# Fitting a nanobody to sporulation initiation phosphotransferase B

The surface this nanobody covers is mostly helical, with polar and charged side chains next to a patch of leucine and methionine, and strands and loops along one edge. It belongs to sporulation initiation phosphotransferase B from Planococcaceae. The structures and binding effects described here, however plausible, are computed and not measured.

Target sequence: MDKPMTVAQSLRHARHDFLNDLQLIKMNLDLGRLQEAQVLIRSYAEASMHASRLADIGLPLTEEWLLTVNWRFPGFNFQVECQAVTAPTHLDGEFQRFLEDFVELAKQQLSPYQVFDCKILLKSDKAFFEIMISCSENWPDLKLVETDGFTVRKECSEDNTMIVVRARMEG

Starting nanobody: QLQLVESGGGLVQAGGSLRLSCTASGSIGFSGWFRQGPGKEREFVAYINSSQSRRYYADSVKGRFTISRDNAKNTLYLQMNSLKSEDTAVYYCAANDEDDFDDVVWGKGTRVTVSS

Structure prediction before any mutation:
């Protein structure tokens, strides 16, 4: 993927996803399954609230990457949860490049019909900002690059890889 | 008219695995798996949207079942791991035509029996 998505391409993807979500809600309503429909509505609302929090922490390049990754890389299923309230904004480009490099390396491990389920959690406190990536795959050979701005820790188990990117908030 | 053909059901021991397939006669929009256990109403199992950017699972199967699709083959899959007796049901594939929001098509179902 040598070109970034255009605004028009992104809006088309978002429109189709929205219509599909409405179709699933309608199907459950037509089947008389009101509680399941309510759960789906809540799940969409929660995802939207995390996207709103992500927009507020001052990482526009990282935000765009997180919002579009599932469209760009269909072999991955990323779920993004933002618990951070602030971020070291000068590292935005470095975070985005790390995430892109991670996915480009990880996709080399994909076999046909395989989907990697991954969760990305963003956290902050007064001293630190973290991006935590948890995937339901064992990638002991995945080599990740640190910069002066953050550290990278990788822990692998038989069926999971946890990656923690940790940066100071400027002090 | 969109038609769905399911396969892969059968008898399996508890703790075992089974993979269901659903082949569509044409391009599908959203799609998913539902199931109906003995004496129960049909319940949602898993959903995947057409762009494959969103997957959702019922709490009872989360972590054990994985939905996927191959758009080139118009085929939907359900990988079922760590099967329990409570997973015994007739499993139904559901999908819509990519251009038809209101019309959902269902397969005939495939029976899954999990023995202890």
């Amino acid at each position: 993927m040598d070109k970034p998505m255009t605004v028009a391409q992104s809006l088309r993807h978002a429109r189709h996803d929205f219509l599909n979500d409405l179709q699933l809600i309608k199907m459950n309503l037509d089947l008389g399954r009101l509680q399941e429909a309510q759960v789906l509505i809540r799940s969409y609302a929660e995802a939207s609230m995390h996207a709103s929090r992500l927009a507020d922490i001052g990482l526009p390049l990282t935000e765009e990457w997180l919002l579009t990754v599932n469209w760009r890389f269909p072999g991955f299923n990323f779920q993004v949860e933002c618990q951070a309230v602030t971020a070291p904004t000068h590292l935005d480009g470095e975070f985005q490049r790390f995430l892109e490099d991670f996915v480009e390396l990880a996709k080399q491990q994909l076999s046909p019909y395989q989907v990697f389920d991954c969760k990305i959690l963003l956290k902050s406190d007064k001293a630190f900002f973290e991006i935590m990536i948890s995937c339901s795959e064992n990638w002991p050979d995945l080599k990740l690059v640190e910069t002066d701005g953050f550290t990278v820790r990788k822990e692998c188990s038989e069926d999971n890889t946890m990656i923690v990117v940790r940066a100071r908030m400027e002090g | 008219q969109l038609q769905l053909v399911e396969s892969g059901g059968g008898l399996v021991q508890a703790g075992g695995s089974l993979r269901l397939s659903c082949t569509a006669s044409g391009s599908i929009g959203f799609s998913g798996w539902f199931r109906q256990g003995p004496g129960k109403e049909r319940e949602f199992v898993a959903y995947i949207n057409s762009s494959q950017s969103r997957r959702y699972y019922a709490d009872s199967v989360k972590g054990r079942f994985t939905i996927s699709r191959d758009n080139a083959k118009n085929t939907l899959y359900l990988q079922m791991n760590s099967l329990k007796s409570e997973d015994t049901a007739v499993y139904y594939c559901a999908a819509n035509d990519e251009d038809d929001f209101d019309d959902v098509v269902w397969g005939k179902g495939t029976r899954v029996t999990v023995s202890s």

Numbering runs sequentially along each chain and follows no antibody scheme. At the outset, binder N49, S51 and S53 hydrogen-bond to target D17, binder R54 forms a salt bridge with target D21, and binder F30, F34, V104 and W106 gather around target M27. Each round mutates the current lead, the best design so far, beginning with this one.

## Round 1: Y47S+R55P+F101S

As long as Y47S+R55P+F101S is included, the binder is predicted to track the current lead closely. Binder S47 keeps the tyrosine's contact with target L24 but loses N20, and P55 keeps target N77 but loses V115. Where binder F101 lay against target L22, Q23 and K26, serine only grazes Q23. Binder V104 picks up target Q23, but the contacts hardly explain why so much trimming costs so little. The starting design stays.

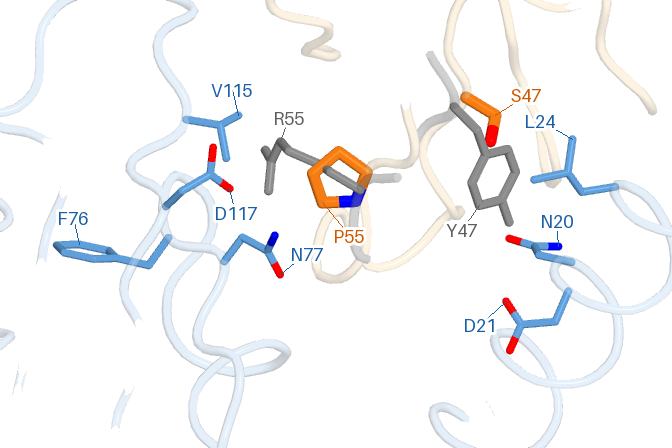
R55P and Y47S near target N20, L24, N77 and V115, with old side chains in gray, new ones in orange and target residues in blue. These views use one predicted model apiece and draw its polar contacts as dashes; the text follows the consensus of the predictions, so the two can differ.

## Round 2: N96S

If N96S is tested, it should come out ahead of the current lead in predicted affinity. Asparagine and serine both just brush target Q23. The visible gain is elsewhere, in a hydrogen bond from binder Y47 to the backbone of target D21, so the smaller residue may help indirectly by letting the binder settle against the helix. N96S is carried forward.

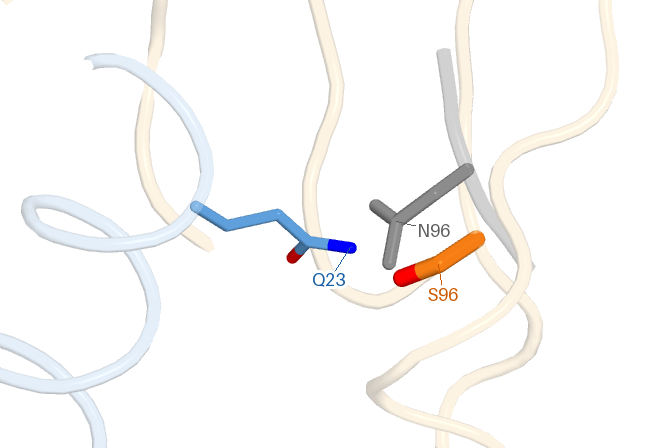
N96S beside target Q23.

## Round 3: N49L+S50N+F101G

After N49L+S50N+F101G, the binder shows a large loss in predicted affinity. In the current lead, binder N49 hydrogen-bonds to target D17, S50 to target N20, and the F101 backbone to target Q23. The variant cannot be placed reliably, so its contacts are unknown. Leucine cannot donate a side-chain hydrogen bond to aspartate, and glycine may loosen its loop, but no single mutation can be blamed.

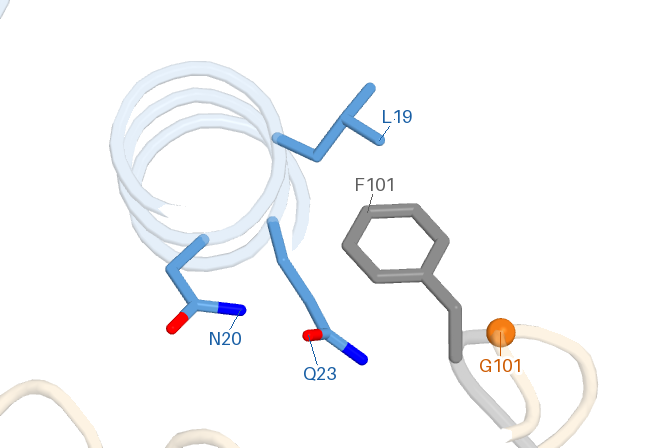
F101G near target L19, N20 and Q23, with the variant laid onto the earlier design's pose.

## Round 4: F30M

For F30M, binding is expected to fall below that of the current lead. Binder F30 rests on target Q23, L24 and M27, whereas methionine trades M27 for N20. Binder Y47 also loses its packing on target N20 and its hydrogen bond to the D21 backbone. A rigid, flat ring probably covers this stretch of helix, and supports its neighbors, better than a flexible chain does.

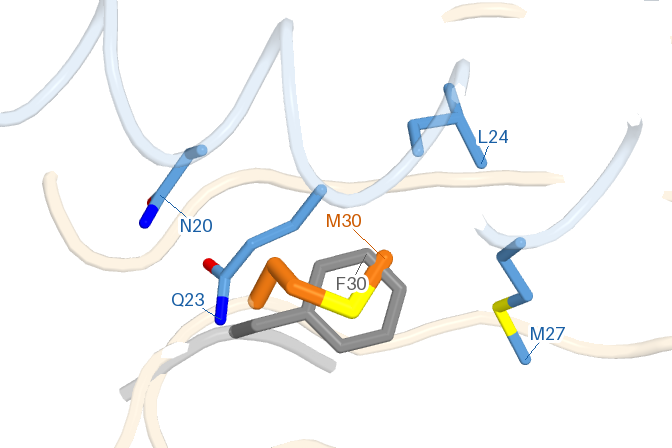
F30M among target N20, Q23, L24 and M27.

## Round 5: A94L+F101L

The complex with the A94L+F101L variant is modelled as less tight than that with the current lead. Binder L94 reaches target M27, which alanine only skimmed, but L101 gives up the packing and backbone hydrogen bond that F101 made with target Q23.

Other contacts shift too. Binder R42 and S50 gain hydrogen bonds to target R33 and H16 respectively, while binder F30 and F44 come off target L24. The added bulk may nudge the binder off its hydrophobic seat, and the pair is dropped.

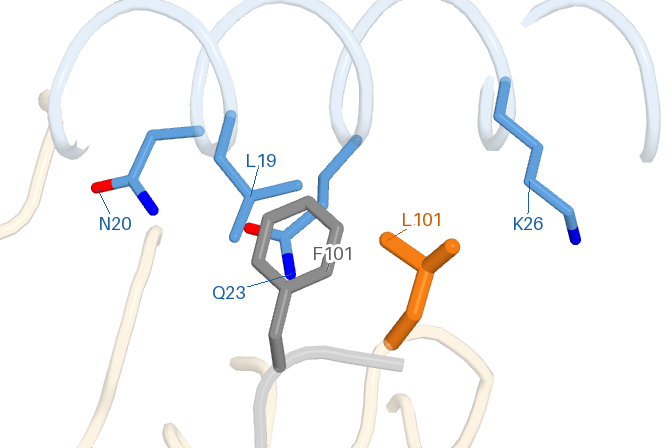
F101L near target L19, N20, Q23 and K26.

## Round 6: F101Y

If F101Y is made, the binder is predicted to bind about as well as the current lead. Tyrosine preserves the packing and backbone hydrogen bond at target Q23 and adds contact with target L19. Either aromatic ring seems to serve, with no clear benefit from the hydroxyl, and the current lead is unchanged.

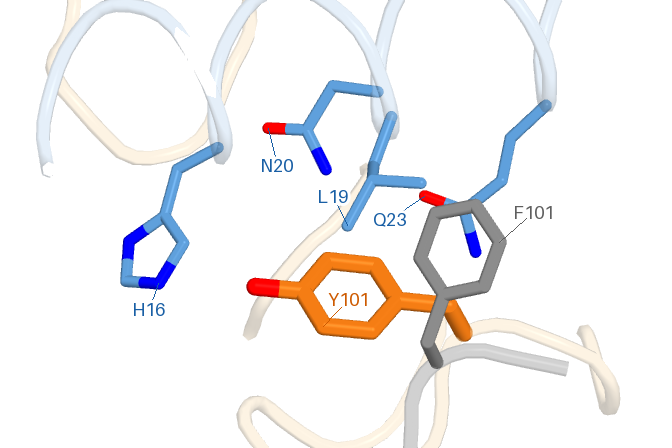
F101Y with target H16, L19, N20 and Q23.

## Round 7: R55A+Y56R

As long as R55A+Y56R is included, the binder is expected to underperform the current lead. Binder R55 lay along target N77 and V115 and hydrogen-bonded to the P74 backbone; alanine offers only a backbone hydrogen bond to N77. Binder Q52 also slips off target P74.

At binder position 56, arginine leaves target L40 to hydrogen-bond with target S43 and Y44 and lean on the Y44 ring. These new interactions apparently do not repay what the pair gives up.

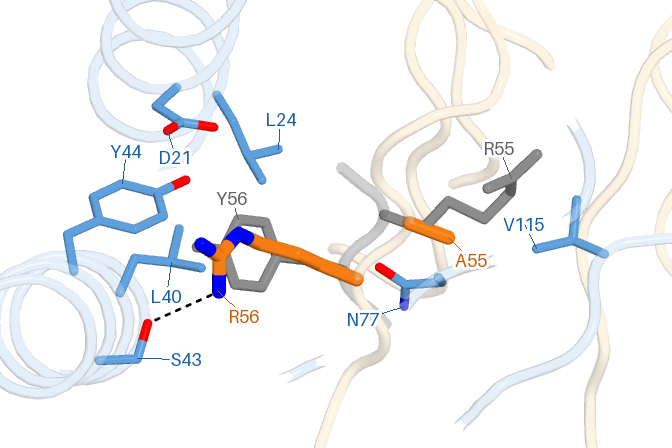
Y56R and R55A with target L40, S43, Y44, N77 and V115.

## Round 8: Q52G+D102E

If Q52G+D102E is tested, its computed affinity should come out behind the current lead's. Glycine removes most of the contact between binder Q52 and target P74, while binder residue 102 has no lasting partner as either acid. Lost packing or a floppier loop at 52 is a reasonable guess, although an indirect effect of D102E cannot be excluded.

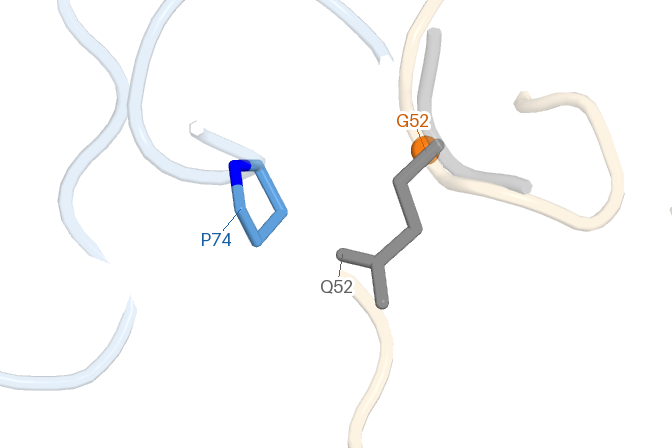
Q52G beside target P74.

## Round 9: N49S+Y56W+F101Y

After N49S+Y56W+F101Y, the binder shows a predicted gain in affinity over the current lead. Binder S49 does what asparagine did, hydrogen-bonding to target D17 and touching N20. Y101 again adds target L19. The larger change is at binder 56, where tyrosine rested on target L40 and tryptophan spreads across L24, V39, L40 and S43. Nearby, binder R54 gains packing on target D17, and binder S53 loses a backbone hydrogen bond to target N70.

A broad indole suits such a largely aliphatic patch. Since F101Y alone was neutral, W56 is a plausible source of the gain, but it is not separated from N49S. All three mutations are carried forward.

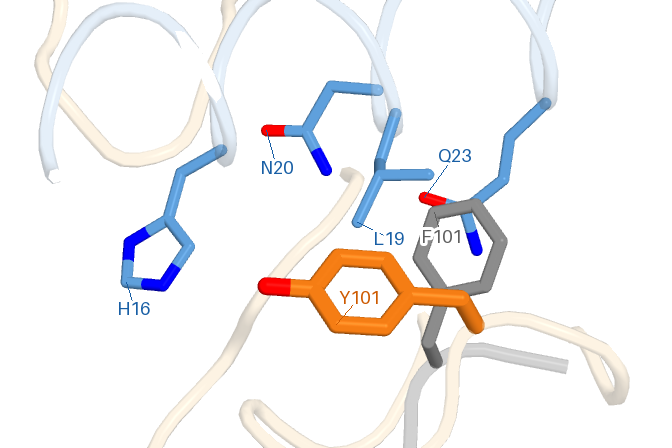
F101Y alongside target H16, L19, N20 and Q23.

## Round 10: S51N

For S51N, binding is expected to fall sharply from the current lead. Locally the change looks attractive, because asparagine keeps serine's hydrogen bond to target D17 and adds a bond and packing with target H13. However, binder S49, S50 and S96 lose hydrogen bonds to target D17, N20 and Q23 respectively. The longer side chain probably disturbs a closely fitted polar network, and a new contact between binder W106 and target L31 does not rescue it.

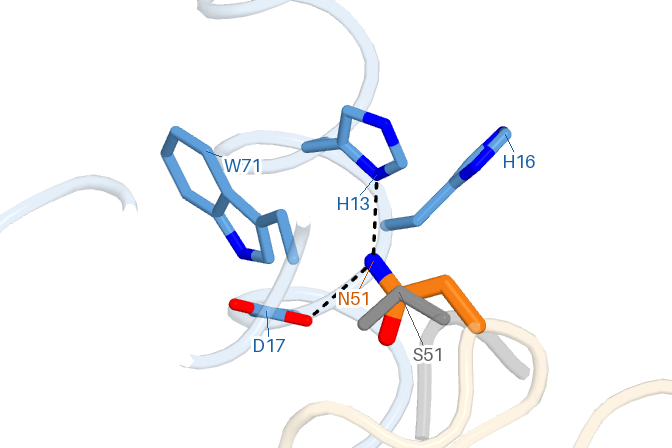
S51N among target H13, H16, D17 and W71.

## Round 11: S51R+W56Y

The complex with the S51R+W56Y variant is predicted to be less tight than that with the current lead. Binder R51 abandons target D17 to lie against H13 and H16, hydrogen-bonding to the latter. Binder Y56 retains target L40 but loses L24, V39 and S43. Either loss could account for the result, and neither mutation is kept.

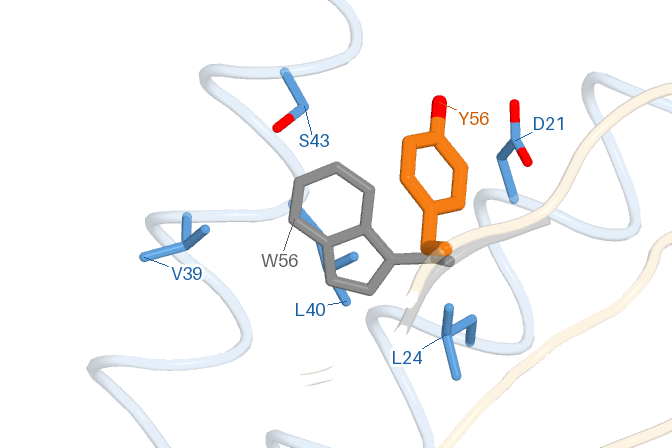
W56Y facing target L24, V39, L40 and S43.

## Round 12: R55M

If R55M is made, the binder is predicted to bind worse than the current lead. Methionine reproduces arginine's packing on target N77 and V115 but cannot hydrogen-bond to the backbone of target P74. This clean comparison suggests that arginine's polar, charged tip contributes something beyond its long aliphatic stem.

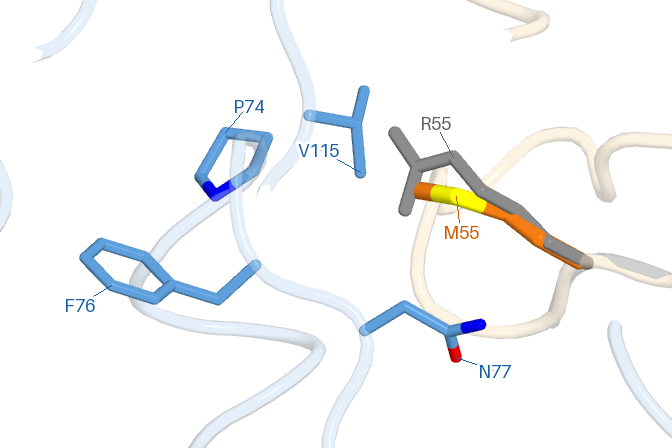
R55M near target P74, F76, N77 and V115.

## Round 13: S50G+D97A

As long as S50G+D97A is included, the binder is expected to outbind the current lead. Binder G50 loses serine's side-chain hydrogen bond to target N20 but keeps the backbone one. Binder residue 97 makes no persistent contact before or after, yet its loop adjusts: the D100 backbone takes over from S96 and Y101 in hydrogen-bonding to target Q23, and Y101 reaches target H16.

Glycine may allow a closer approach, or alanine may reshape the loop; the contacts do not decide between them. Both mutations are carried forward.

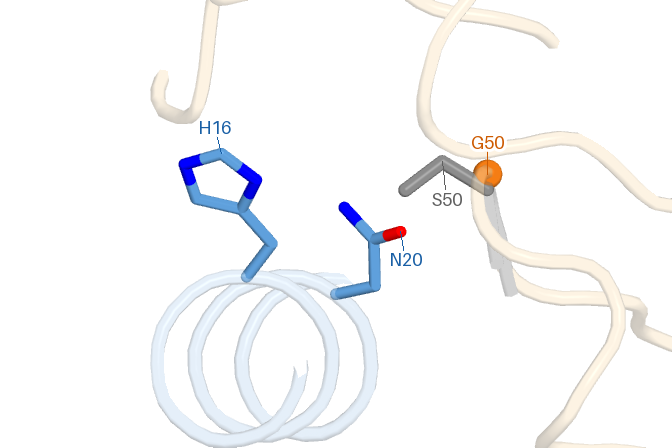
S50G beside target H16 and N20.

## Round 14: F30R+D103S

If F30R+D103S is tested, it should come out far behind the current lead in predicted binding. Binder F30 covered target N20, Q23, L24 and M27, while D103 scarcely met target Q23. No dependable binding geometry emerges for the variant. Burying a charge against leucine and methionine is the likelier problem, in keeping with the cost of replacing this ring in round 4.

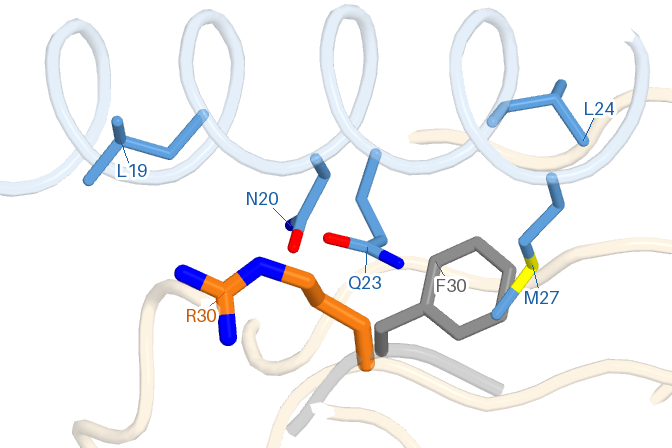
F30R with target N20, Q23, L24 and M27.

## Round 15: Y47M+D103N

After Y47M+D103N, the binder shows a steep loss in computed affinity, and its position on the target becomes uncertain. In the current lead, binder Y47 sits on target N20 and L24 and hydrogen-bonds to the backbone and side chain of D21, bonds that methionine cannot replace.

Still, Y47S was tolerated in round 1, before those bonds had formed, so any need for tyrosine seems to depend on context. This round and the previous one also both remove binder D103, which may matter despite its marginal contact.

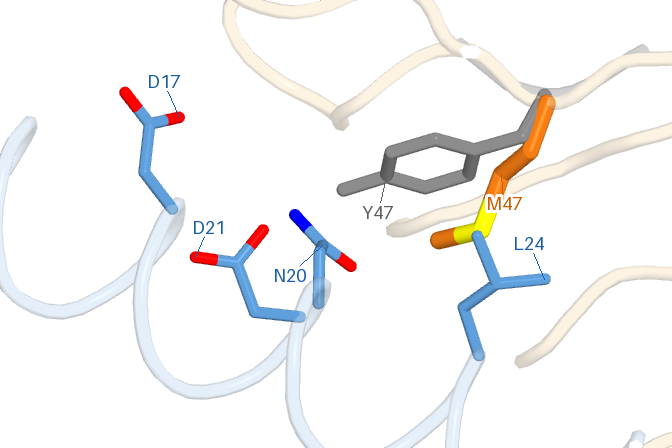
Y47M near target D17, N20, D21 and L24.

## Round 16: Q52N+A94R+V104I

For Q52N+A94R+V104I, binding is expected to drop far below that of the current lead. Binder Q52 touched target P74, V104 lay on target M27, and A94 sat at the fringe of that methionine. The variant yields no trustworthy complex to inspect. Q52N and V104I are conservative, so suspicion falls on a bulky, charged arginine beside the hydrophobic cluster, though it is not tested alone.

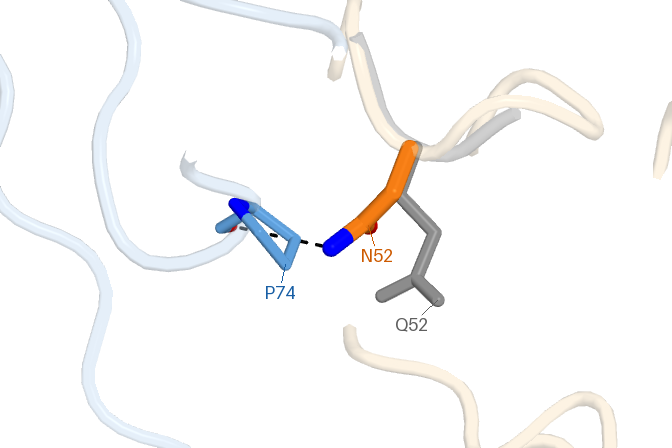
Q52N beside target P74.

## Round 17: G29L+W56Y

The complex with the G29L+W56Y variant is modelled as much weaker than that with the current lead. Binder L29, like glycine, only grazes target N20. Y56 holds target L40 but loses tryptophan's reach to L24 and S43. Binder Y101 also leaves target H16, although R54 gains a salt bridge to target D17. The smaller ring probably costs packing, and position 29 may need glycine's backbone freedom.

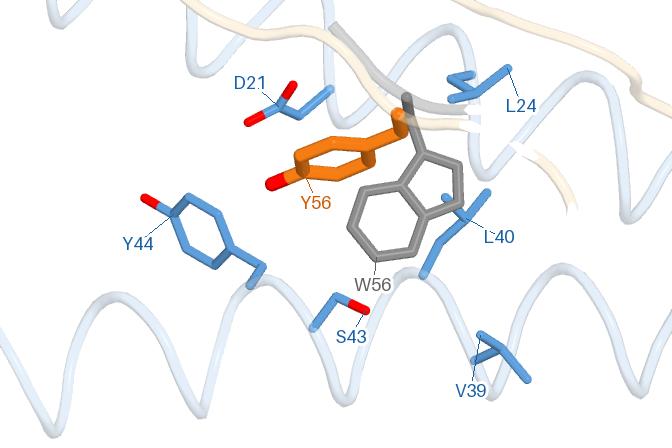
W56Y among target L24, V39, L40, S43 and Y44.

## Round 18: G29K+W56Y

If G29K+W56Y is made, the binder is predicted to bind far worse than the current lead. Lysine gets no more purchase on target N20 than glycine did, Y56 again retreats to target L40, and Y101 again loses target H16. Salt bridges form from binder R54 to target D17 and from binder D102 to target K26, while binder E43 comes near the like-charged target E36.

Large losses with both leucine and lysine point to what the variants share, the removal of G29 and W56, without dividing the blame.

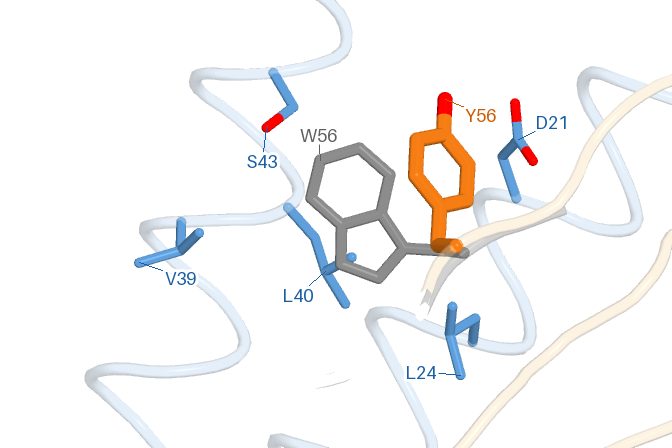
W56Y with target D21, L24, V39, L40 and S43.

## The resulting design

The best design is the one from round 13, carrying N49S+S50G+Y56W+N96S+D97A+F101Y. It is predicted to bind far better than the starting nanobody, and its interface is modelled with confidence.

Final sequence: QLQLVESGGGLVQAGGSLRLSCTASGSIGFSGWFRQGPGKEREFVAYISGSQSRRWYADSVKGRFTISRDNAKNTLYLQMNSLKSEDTAVYYCAASAEDDYDDVVWGKGTRVTVSS

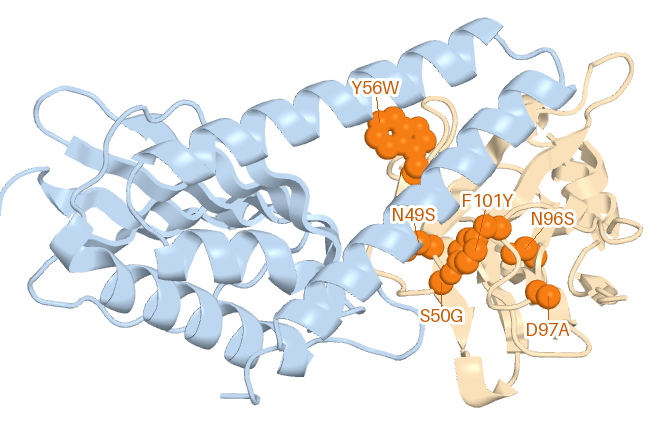
The whole final complex, with the target in pale blue, the binder in pale orange and side chains that differ from the start as orange spheres.

## What this target wants

Around target D17 and N20, the predictions favor small binder residues: serines at 49, 51 and 53 to hydrogen-bond to the aspartate, and a backbone bond from G50 to the asparagine. Beside them, binder R54 and Y47 engage target D21. At the edge, arginine is preferred at binder 55, where it can both pack on target N77 and V115 and bond to the P74 backbone.

Over target L24, M27 and L40, the predictions favor broad aromatic surfaces, with phenylalanine at binder 30 and probably tryptophan at 56, supported by F34, V104 and W106. Binder 101 accepts phenylalanine or tyrosine, and serine is preferred to asparagine at 96.

The predictions argue against enlarging binder S51, replacing the F30 ring or removing the polar tip of R55. More tentatively, since these changes came only in combinations, they disfavor bulk at binder 29 and 94 and the loss of Q52 or D103. They also favor preserving the surrounding interactions over winning a new contact at their expense.